A glutamate projects from a helix of the KEOPS complex Pcc1-like subunit from Thermoplasmata, the lone acidic residue in a site where that helix runs beside an exposed β-strand. This protein is the target, and the binder is a nanobody. All structures and binding effects described here are computed rather than measured, and may be mistaken.

Target sequence: MNTFTKKIVLTISFDSEKQSCIIAGSLKPEMQKDIPHVKIVLKQNKEKIILEFSAMQTNVLRAAINSYVRWIETAYSINCI

Starting nanobody: QVQLQESGGGLVQAGGSLRLSCAASGQTSGIYFMGWFRQAPGKEREFVALIKLKFAIAYYADSVQGRFTISRDNAETTVYLQMNSLKPEDTAVYYCAAIRSERLDVFGGIDYWGQGTQVTVSS

This is the structural model for those sequences.
Amino acid sequence: MNTFTKKIVLTISFDSEKQSCIIAGSLKPEMQKDIPHVKIVLKQNKEKIILEFSAMQTNVLRAAINSYVRWIETAYSINCI
Amino acid sequence: QVQLQESGGGLVQAGGSLRLSCAASGQTSGIYFMGWFRQAPGKEREFVALIKLKFAIAYYADSVQGRFTISRDNAETTVYLQMNSLKPEDTAVYYCAAIRSERLDVFGGIDYWGQGTQVTVSS
Repeated sequence: MNTFTKKIVLTISFDSEKQSCIIAGSLKPEMQKDIPHVKIVLKQNKEKIILEFSAMQTNVLRAAINSYVRWIETAYSINCI
Repeated sequence: QVQLQESGGGLVQAGGSLRLSCAASGQTSGIYFMGWFRQAPGKEREFVALIKLKFAIAYYADSVQGRFTISRDNAETTVYLQMNSLKPEDTAVYYCAAIRSERLDVFGGIDYWGQGTQVTVSS
């Protein structure tokens, strides 16, 4: 039985499958770290990354999403410029 | 400092398509993301789509993924939202939004809002 859980799903589109794969690879090590109070699932589909965030509270979801958006942009700047 | 002007809203039958536009003017060189939020009557304003202007990286809410596509012009001052396979639950006022370059808060830190454009999807 699922307790109360708030969920947000983001789809991130890149210009190519190559870019998507590079960025997904950079995110996977960060996702191995335990982050208290949030569950994060990553899926890939061609040029897209799908991130599912689950938490009990909206402020936790917002913080996790903002952290991953920042990480994606940093990884993109390092690997795809 | 920055003005956002939406256009392209209207009435469409379910299954139909609309394309929204948002033009930014003023001091636009500091804008990092542009995109769209929507608000149905009696509901909170919710995220729809954002695009990072410099890199064309697009972010979508799950409810519109696969149906909506955000894009921008080469000058990076106009964004478009192509809305396909529209449903009655997409009915809302759609607001253009912009985020300045130093802010990294996608949901909590919108710096500029447009006036909104009505989208109505009839069944």

Residues are numbered sequentially along each chain, not by an antibody scheme, and belong to the nanobody unless marked as the target's. Initially, A58 in CDR2 and framework residues Y60 and D62 form backbone hydrogen bonds with target strand residues S13, T11 and V9, respectively, while CDR3 meets the helix. Each variant is compared with the reference, the best design up to that point.

## Variant 1: V106Q

V106Q in CDR3 is predicted to diminish binding sharply. The valine only grazes target N66, yet with glutamine the nanobody cannot be placed reliably. A polar side chain may suit this loop position poorly, although so faint a contact hardly explains the loss.

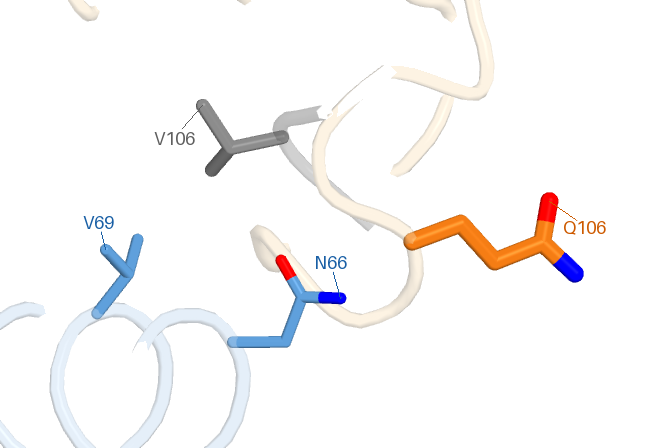
V106Q near target N66 and V69, with the old side chain gray, the new one orange and target residues blue. The close-ups each come from a single predicted structure, whose polar contacts are dashed; some don't hold up in repeat predictions, and the text doesn't count them.

## Variant 2: Y32M, F33S, Y59K, G108F

With Y32M, F33S, Y59K and G108F, the nanobody is far less likely to bind, by the model. In the reference, F33 in CDR1 rests against target E73 and Y59 in CDR2 against target I12 and V69, while Y32 and G108 make no lasting contact. No dependable pose emerges. Lysine beside nonpolar residues is a plausible cause, but its effect is not isolated.

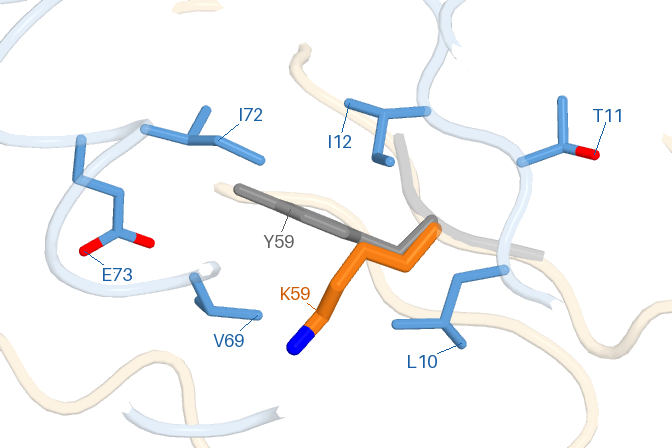
Y59K beside target I12, V69 and E73.

## Variant 3: V106R

V106R is predicted to diminish binding severely. Arginine replaces a small side chain that brushes target N66 with a long, charged one, and the pose becomes uncertain. Together with the glutamine result, this suggests that position 106 tolerates polarity poorly.

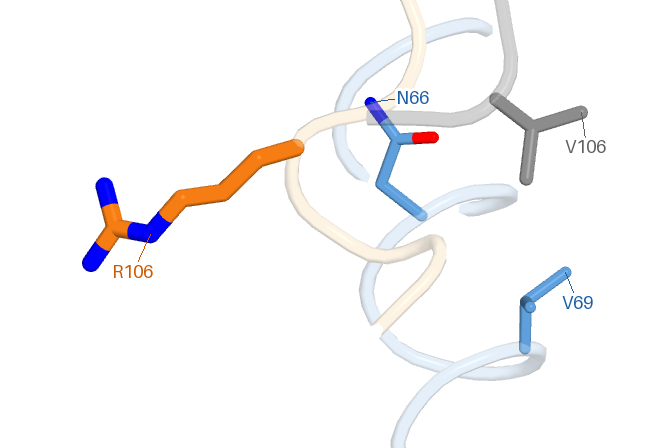
V106R near target N66 and V69.

## Variant 4: I57V, A58G, Y59F, F107M

The modelled interface deteriorates greatly with I57V, A58G, Y59F and F107M, leaving no reliable pose. In the reference, I57 touches target F14 and Y76, and F107 in CDR3 lies against target R62 and I65. Trimming three consecutive CDR2 side chains, with a flexible glycine in the paired strand, could loosen the fit, as could losing the ring at 107.

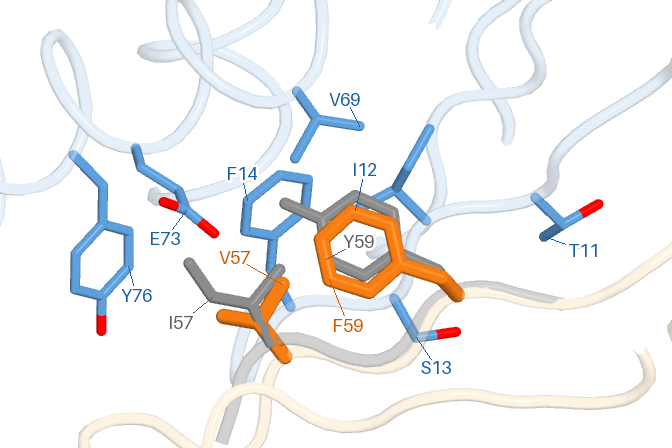
Y59F and I57V with target I12, F14, V69 and Y76.

## Variant 5: Y32N, A58L, Y59T, D105E

Y32N, A58L, Y59T and D105E make the nanobody much less likely to bind, by the model, and its placement is unresolved. Threonine may be too short to span target I12 and V69 as Y59 does. The strand-pairing A58 also changes, however, as does D105, which skims target R62 and N66.

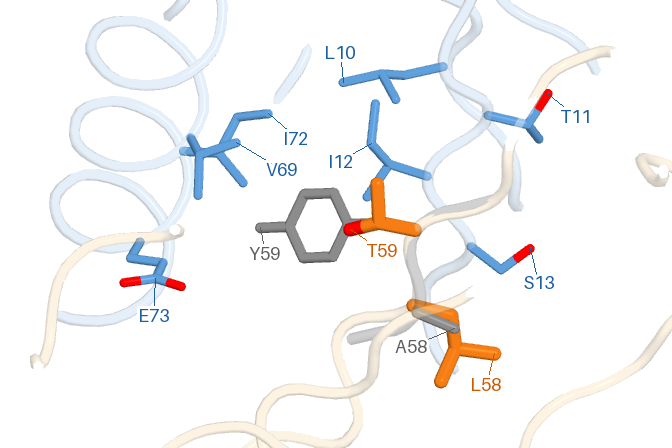
Y59T and A58L with target I12, S13 and V69.

## Variant 6: L104I

L104I in CDR3 is predicted to boost binding. Where leucine scarcely reaches target N66, isoleucine forms a backbone hydrogen bond to it and settles against target V69. R103 also gains contact with target N66, although I57 leaves target F14. Branching nearer the backbone may seat the loop better on the helix. This variant becomes the reference.

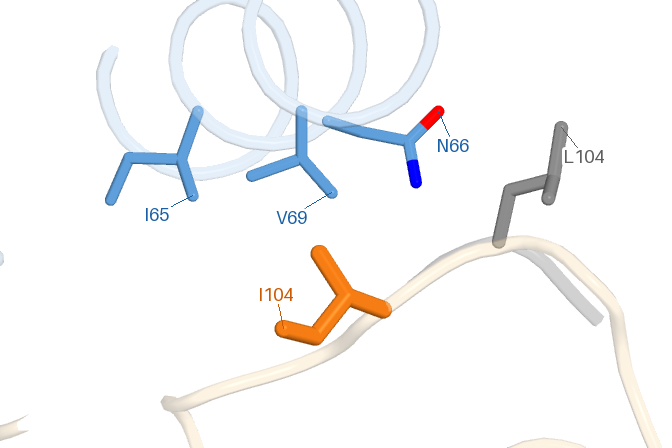
L104I with target I65, N66 and V69.

## Variant 7: V106F

The modelled interface deteriorates with V106F. In the new reference, valine lightly touches target L10 and I65. Phenylalanine makes fuller contact with target I8 and I65, but R103 loses target N66, so in this setting the ring may fit at the expense of the neighbouring loop.

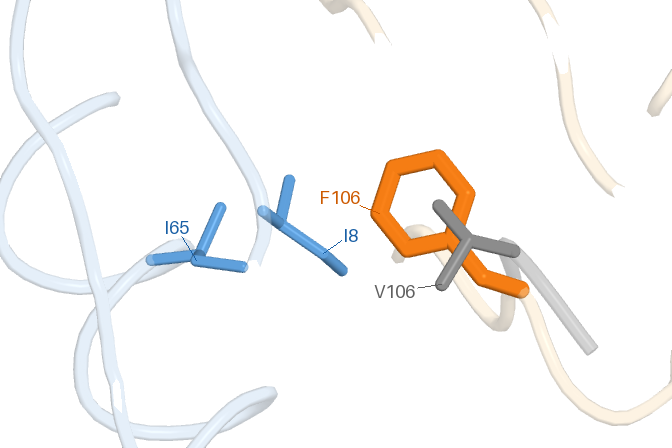
V106F with target I8 and I65.

## Variant 8: F55D, I57Q, Y59H, I104E

F55D, I57Q, Y59H and I104E are predicted to diminish binding drastically, and no trustworthy pose remains. The original side chains cover target I12, V69 and Y76 among others, and Y59 hydrogen-bonds to target E73. Polar replacements probably match this largely hydrophobic surface badly, and D55 in CDR2 may be repelled by target E73.

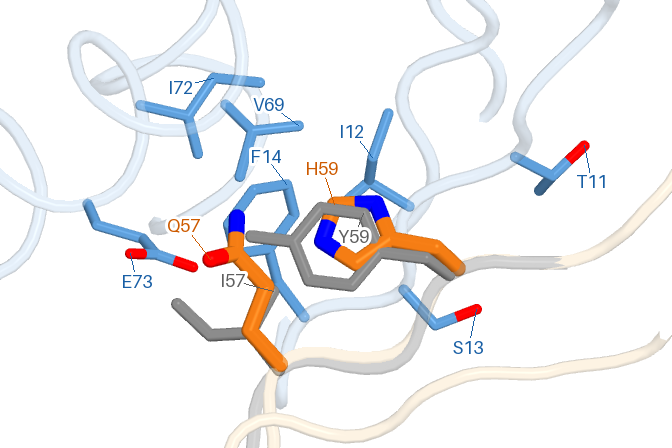
Y59H and I57Q with target I12, V69 and E73.

## Variant 9: F33I, Y59W, R103N, I104V

Under F33I, Y59W, R103N and I104V, the modelled interface deteriorates markedly. W59 keeps target V69 but exchanges target I12 and E73 for I8, L10 and I65, and the strand pairing slides by two residues. N103 and V104 still meet target N66, while I33 has no steady partner. F107 loses target R62 and I65, which may outweigh the new packing.

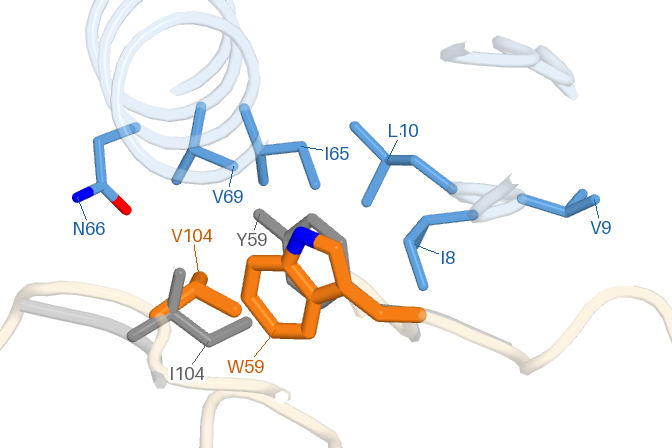
Y59W and I104V with target I8, L10, I65, N66 and V69.

## Variant 10: F33H, A58G, Y59F, F107D

A nanobody carrying F33H, A58G, Y59F and F107D is far less likely to bind, by the model, and has no well-defined pose. In the reference, F107 nestles among target I8, T58, L61, R62 and I65, packing that aspartate is unlikely to replace. Y59F also removes the hydroxyl available to target E73, but the individual costs cannot be separated.

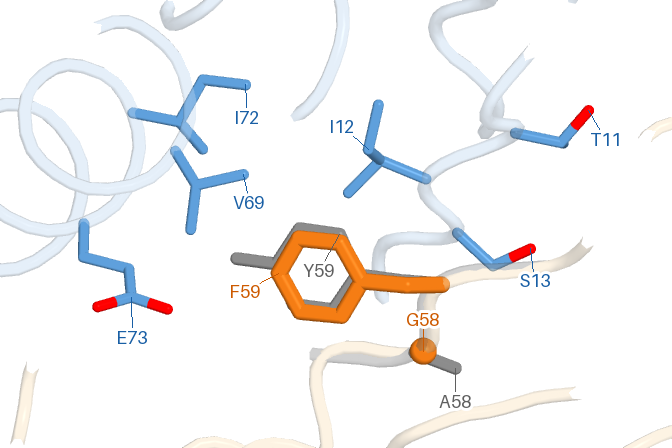
Y59F and A58G with target I12, S13, V69 and E73.

## Variant 11: K54R, F55L, R103D, D105P

K54R, F55L, R103D and D105P are predicted to diminish binding strongly. D103 turns a like-charge encounter with target R70 into a salt bridge, but P105 forfeits the bridge to target R62. L55 retains target E73 and Y76 while losing S77, and position 54 stays out of contact. The new charge pair apparently cannot offset these losses or proline's constraint on the loop.

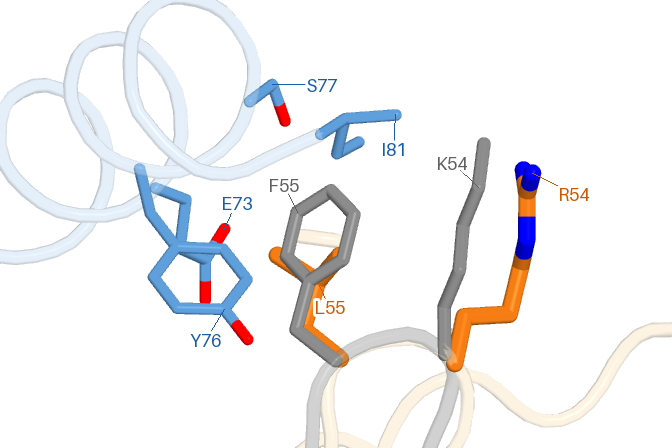
F55L and K54R with target E73, Y76 and S77.

## Variant 12: F107Y

F107Y leaves predicted binding essentially unchanged. Tyrosine keeps the contacts with target I8, T58, L61 and R62, though not I65, suggesting that either ring suits this patch. The reference retains phenylalanine.

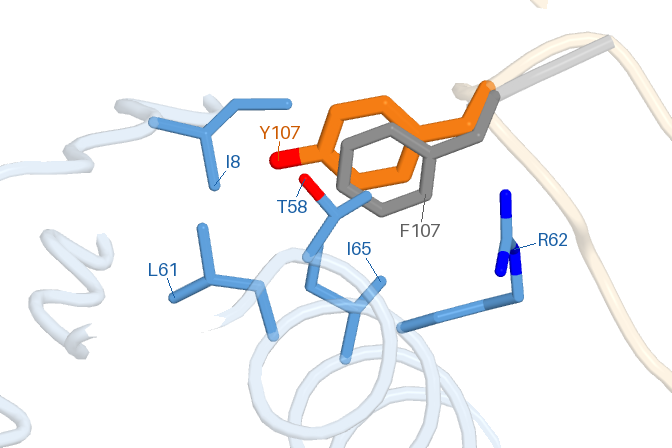
F107Y with target I8, T58, L61, R62 and I65.

## Variant 13: I104V

The modelled interface deteriorates steeply with I104V. Valine preserves both the backbone hydrogen bond to target N66 and the contact with target V69, but R103 no longer lies against target N66. The missing methyl group may help position the loop in this pose, although the contacts explain little of so large an effect.

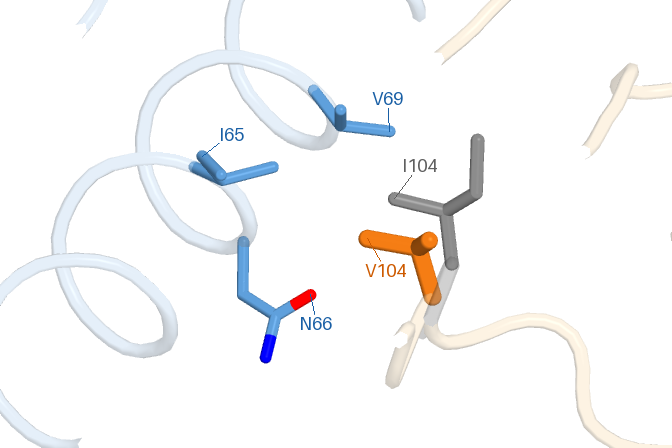
I104V with target I65, N66 and V69.

## Variant 14: A56P

A56P in CDR2 makes the nanobody less likely to bind, by the model. Alanine has no stable contact, and proline merely brushes target I12, S13 and Y76. The strand slides so that A58 pairs with target T11 and Y60 with target V9. The likely cost is that Y59 loses target I12 and E73, and R103 loses target N66.

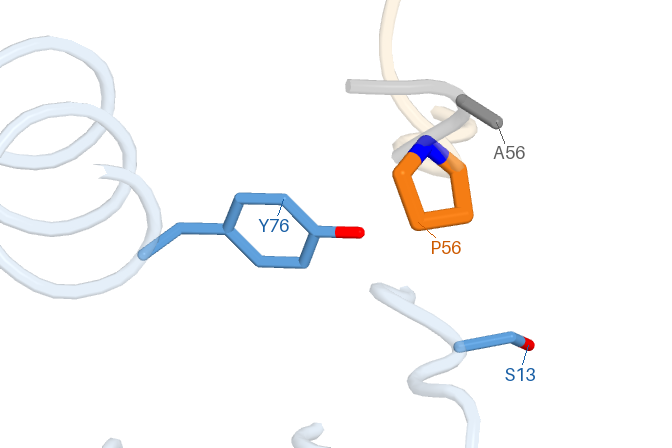
A56P near target S13 and Y76.

## Variant 15: Y59L

With Y59L, the nanobody is about as likely to bind as the reference, by the model. The pose shifts, and position 59 trades target I12, V69 and E73 for I8, L10 and I65. I57 picks up target L10 and V69, and A56 pairs with target S13, perhaps balancing contacts lost by D62, R103 and F107. The tyrosine thus appears replaceable by a nonpolar residue, but the substitution is not carried forward.

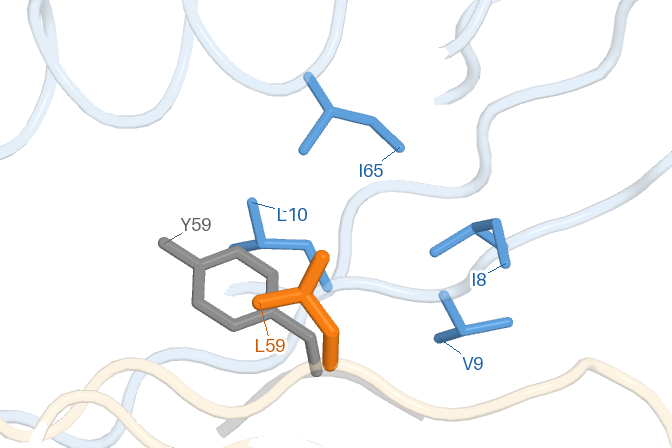
Y59L with target I8, L10 and I65.

## Variant 16: F33P, Y59R, R103K, F107Q

F33P, Y59R, R103K and F107Q are predicted to diminish binding greatly, with no credible pose. The rings that cover target I12 and V69 from position 59, and target I8, L61 and I65 from position 107, give way to charged or polar groups. Lost hydrophobic packing is a reasonable explanation, although proline may also distort CDR1.

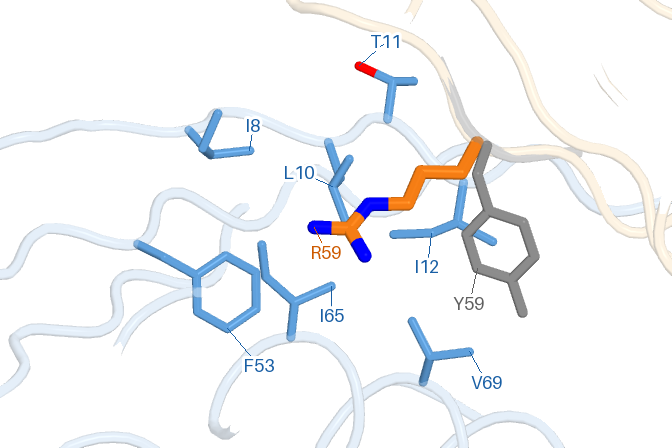
Y59R with target L10, I12, I65 and V69.

## Variant 17: A56P, I104V, V106F, F107Y

The modelled interface improves when A56P, I104V, V106F and F107Y are combined, and this variant becomes the reference. The strand pairing moves by two residues, so that P56, A58, Y60 and D62 bond to target S13, T11, V9 and K7. F106 lies against target I8 and I65, previously covered by F107, while Y107 meets target K6, T58 and L61. V104 keeps its backbone bond to target N66. Y59 loses target I12 and E73, but F55 gains target I12 and I72, and I57 gains target L10.

Singly, three of these substitutions diminish predicted binding and the fourth is neutral. The gain therefore belongs to the combination, perhaps because CDR2 and CDR3 adapt to the shifted pose together.

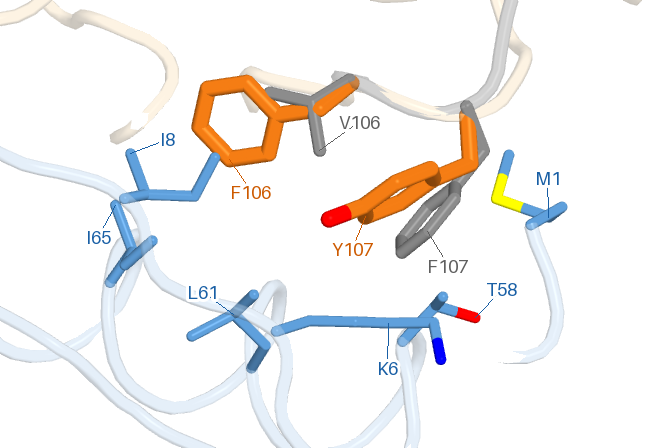
F107Y and V106F with target K6, I8, T58, L61 and I65.

## Variant 18: K52Y, F55H, R103S, Y107S

K52Y, F55H, R103S and Y107S are predicted to diminish binding sharply. In CDR2, Y52 replaces a salt bridge to target E73 with a hydrogen bond and packing, and H55 keeps target E73 and Y76 but loses I12 and I72. The serines scarcely reach the helix, and I57 loses target V69. Weaker charge pairing and thinner packing probably both contribute.

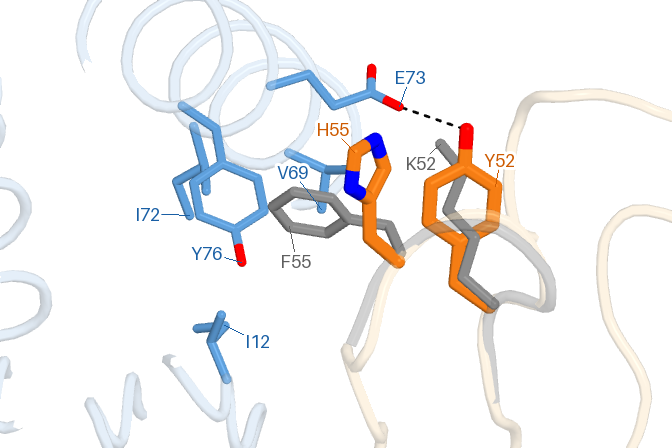
F55H and K52Y with target I12, I72, E73 and Y76.

## Variant 19: F55L, Y59K, F106R, Y107F

With F55L, Y59K, F106R and Y107F, the nanobody is much less likely to bind, by the model, and cannot be positioned with confidence. In the reference, Y59 and F106 together cover target I8, L10, I65 and V69. Burying positive charges there is probably costly, consistent with earlier variants, although the other substitutions may add to the loss.

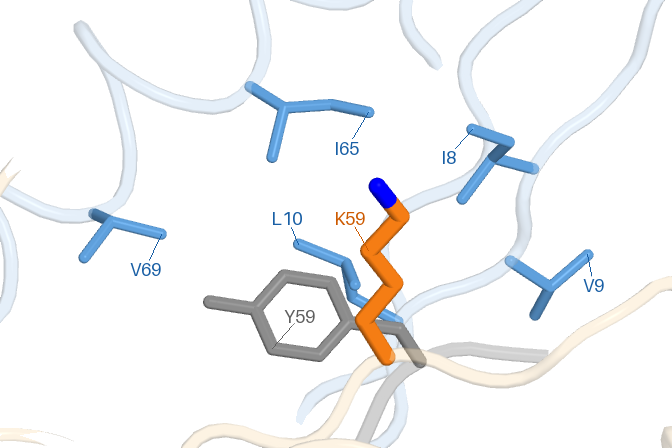
Y59K with target I8, L10, I65 and V69.

## What the predictions favor

The best design is variant 17, which differs from the start by A56P, L104V, V106F and F107Y. Its interface is modelled with confidence, and it is predicted to bind far better than the starting nanobody.

Final sequence: QVQLQESGGGLVQAGGSLRLSCAASGQTSGIYFMGWFRQAPGKEREFVALIKLKFPIAYYADSVQGRFTISRDNAETTVYLQMNSLKPEDTAVYYCAAIRSERVDFYGGIDYWGQGTQVTVSS

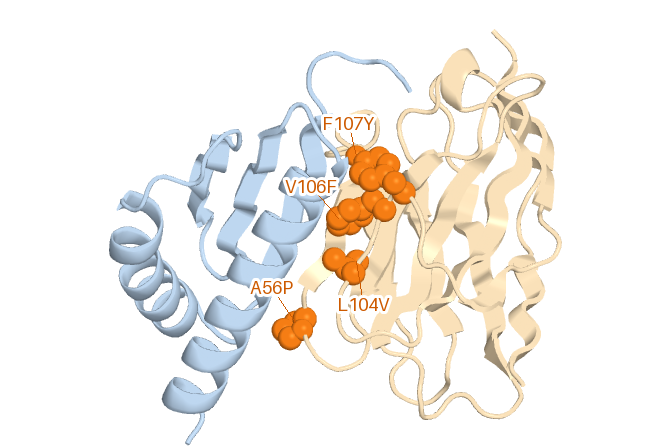
The final complex, with the target pale blue, the nanobody pale orange and side chains that differ from the start as orange spheres.

The predictions favor a binder that pairs its backbone with the target's exposed strand, here through positions 56, 58, 60 and 62, and covers the surface between strand and helix with hydrophobic side chains. F55, I57, Y59 and F106 supply that cover, extended by an aromatic ring at 107. Around it, K52 and D62 complement target E73 and K7, while a β-branched residue at 104 makes a backbone bond to target N66.

The predictions disfavor charged or strongly polar residues at 106 and, on the weaker evidence of combined substitutions, at 55, 59 and 107. Among nonpolar residues, the preferred size appears to depend on the pose: P56, V104 and F106 are favored together, alongside Y107, and are best not introduced singly.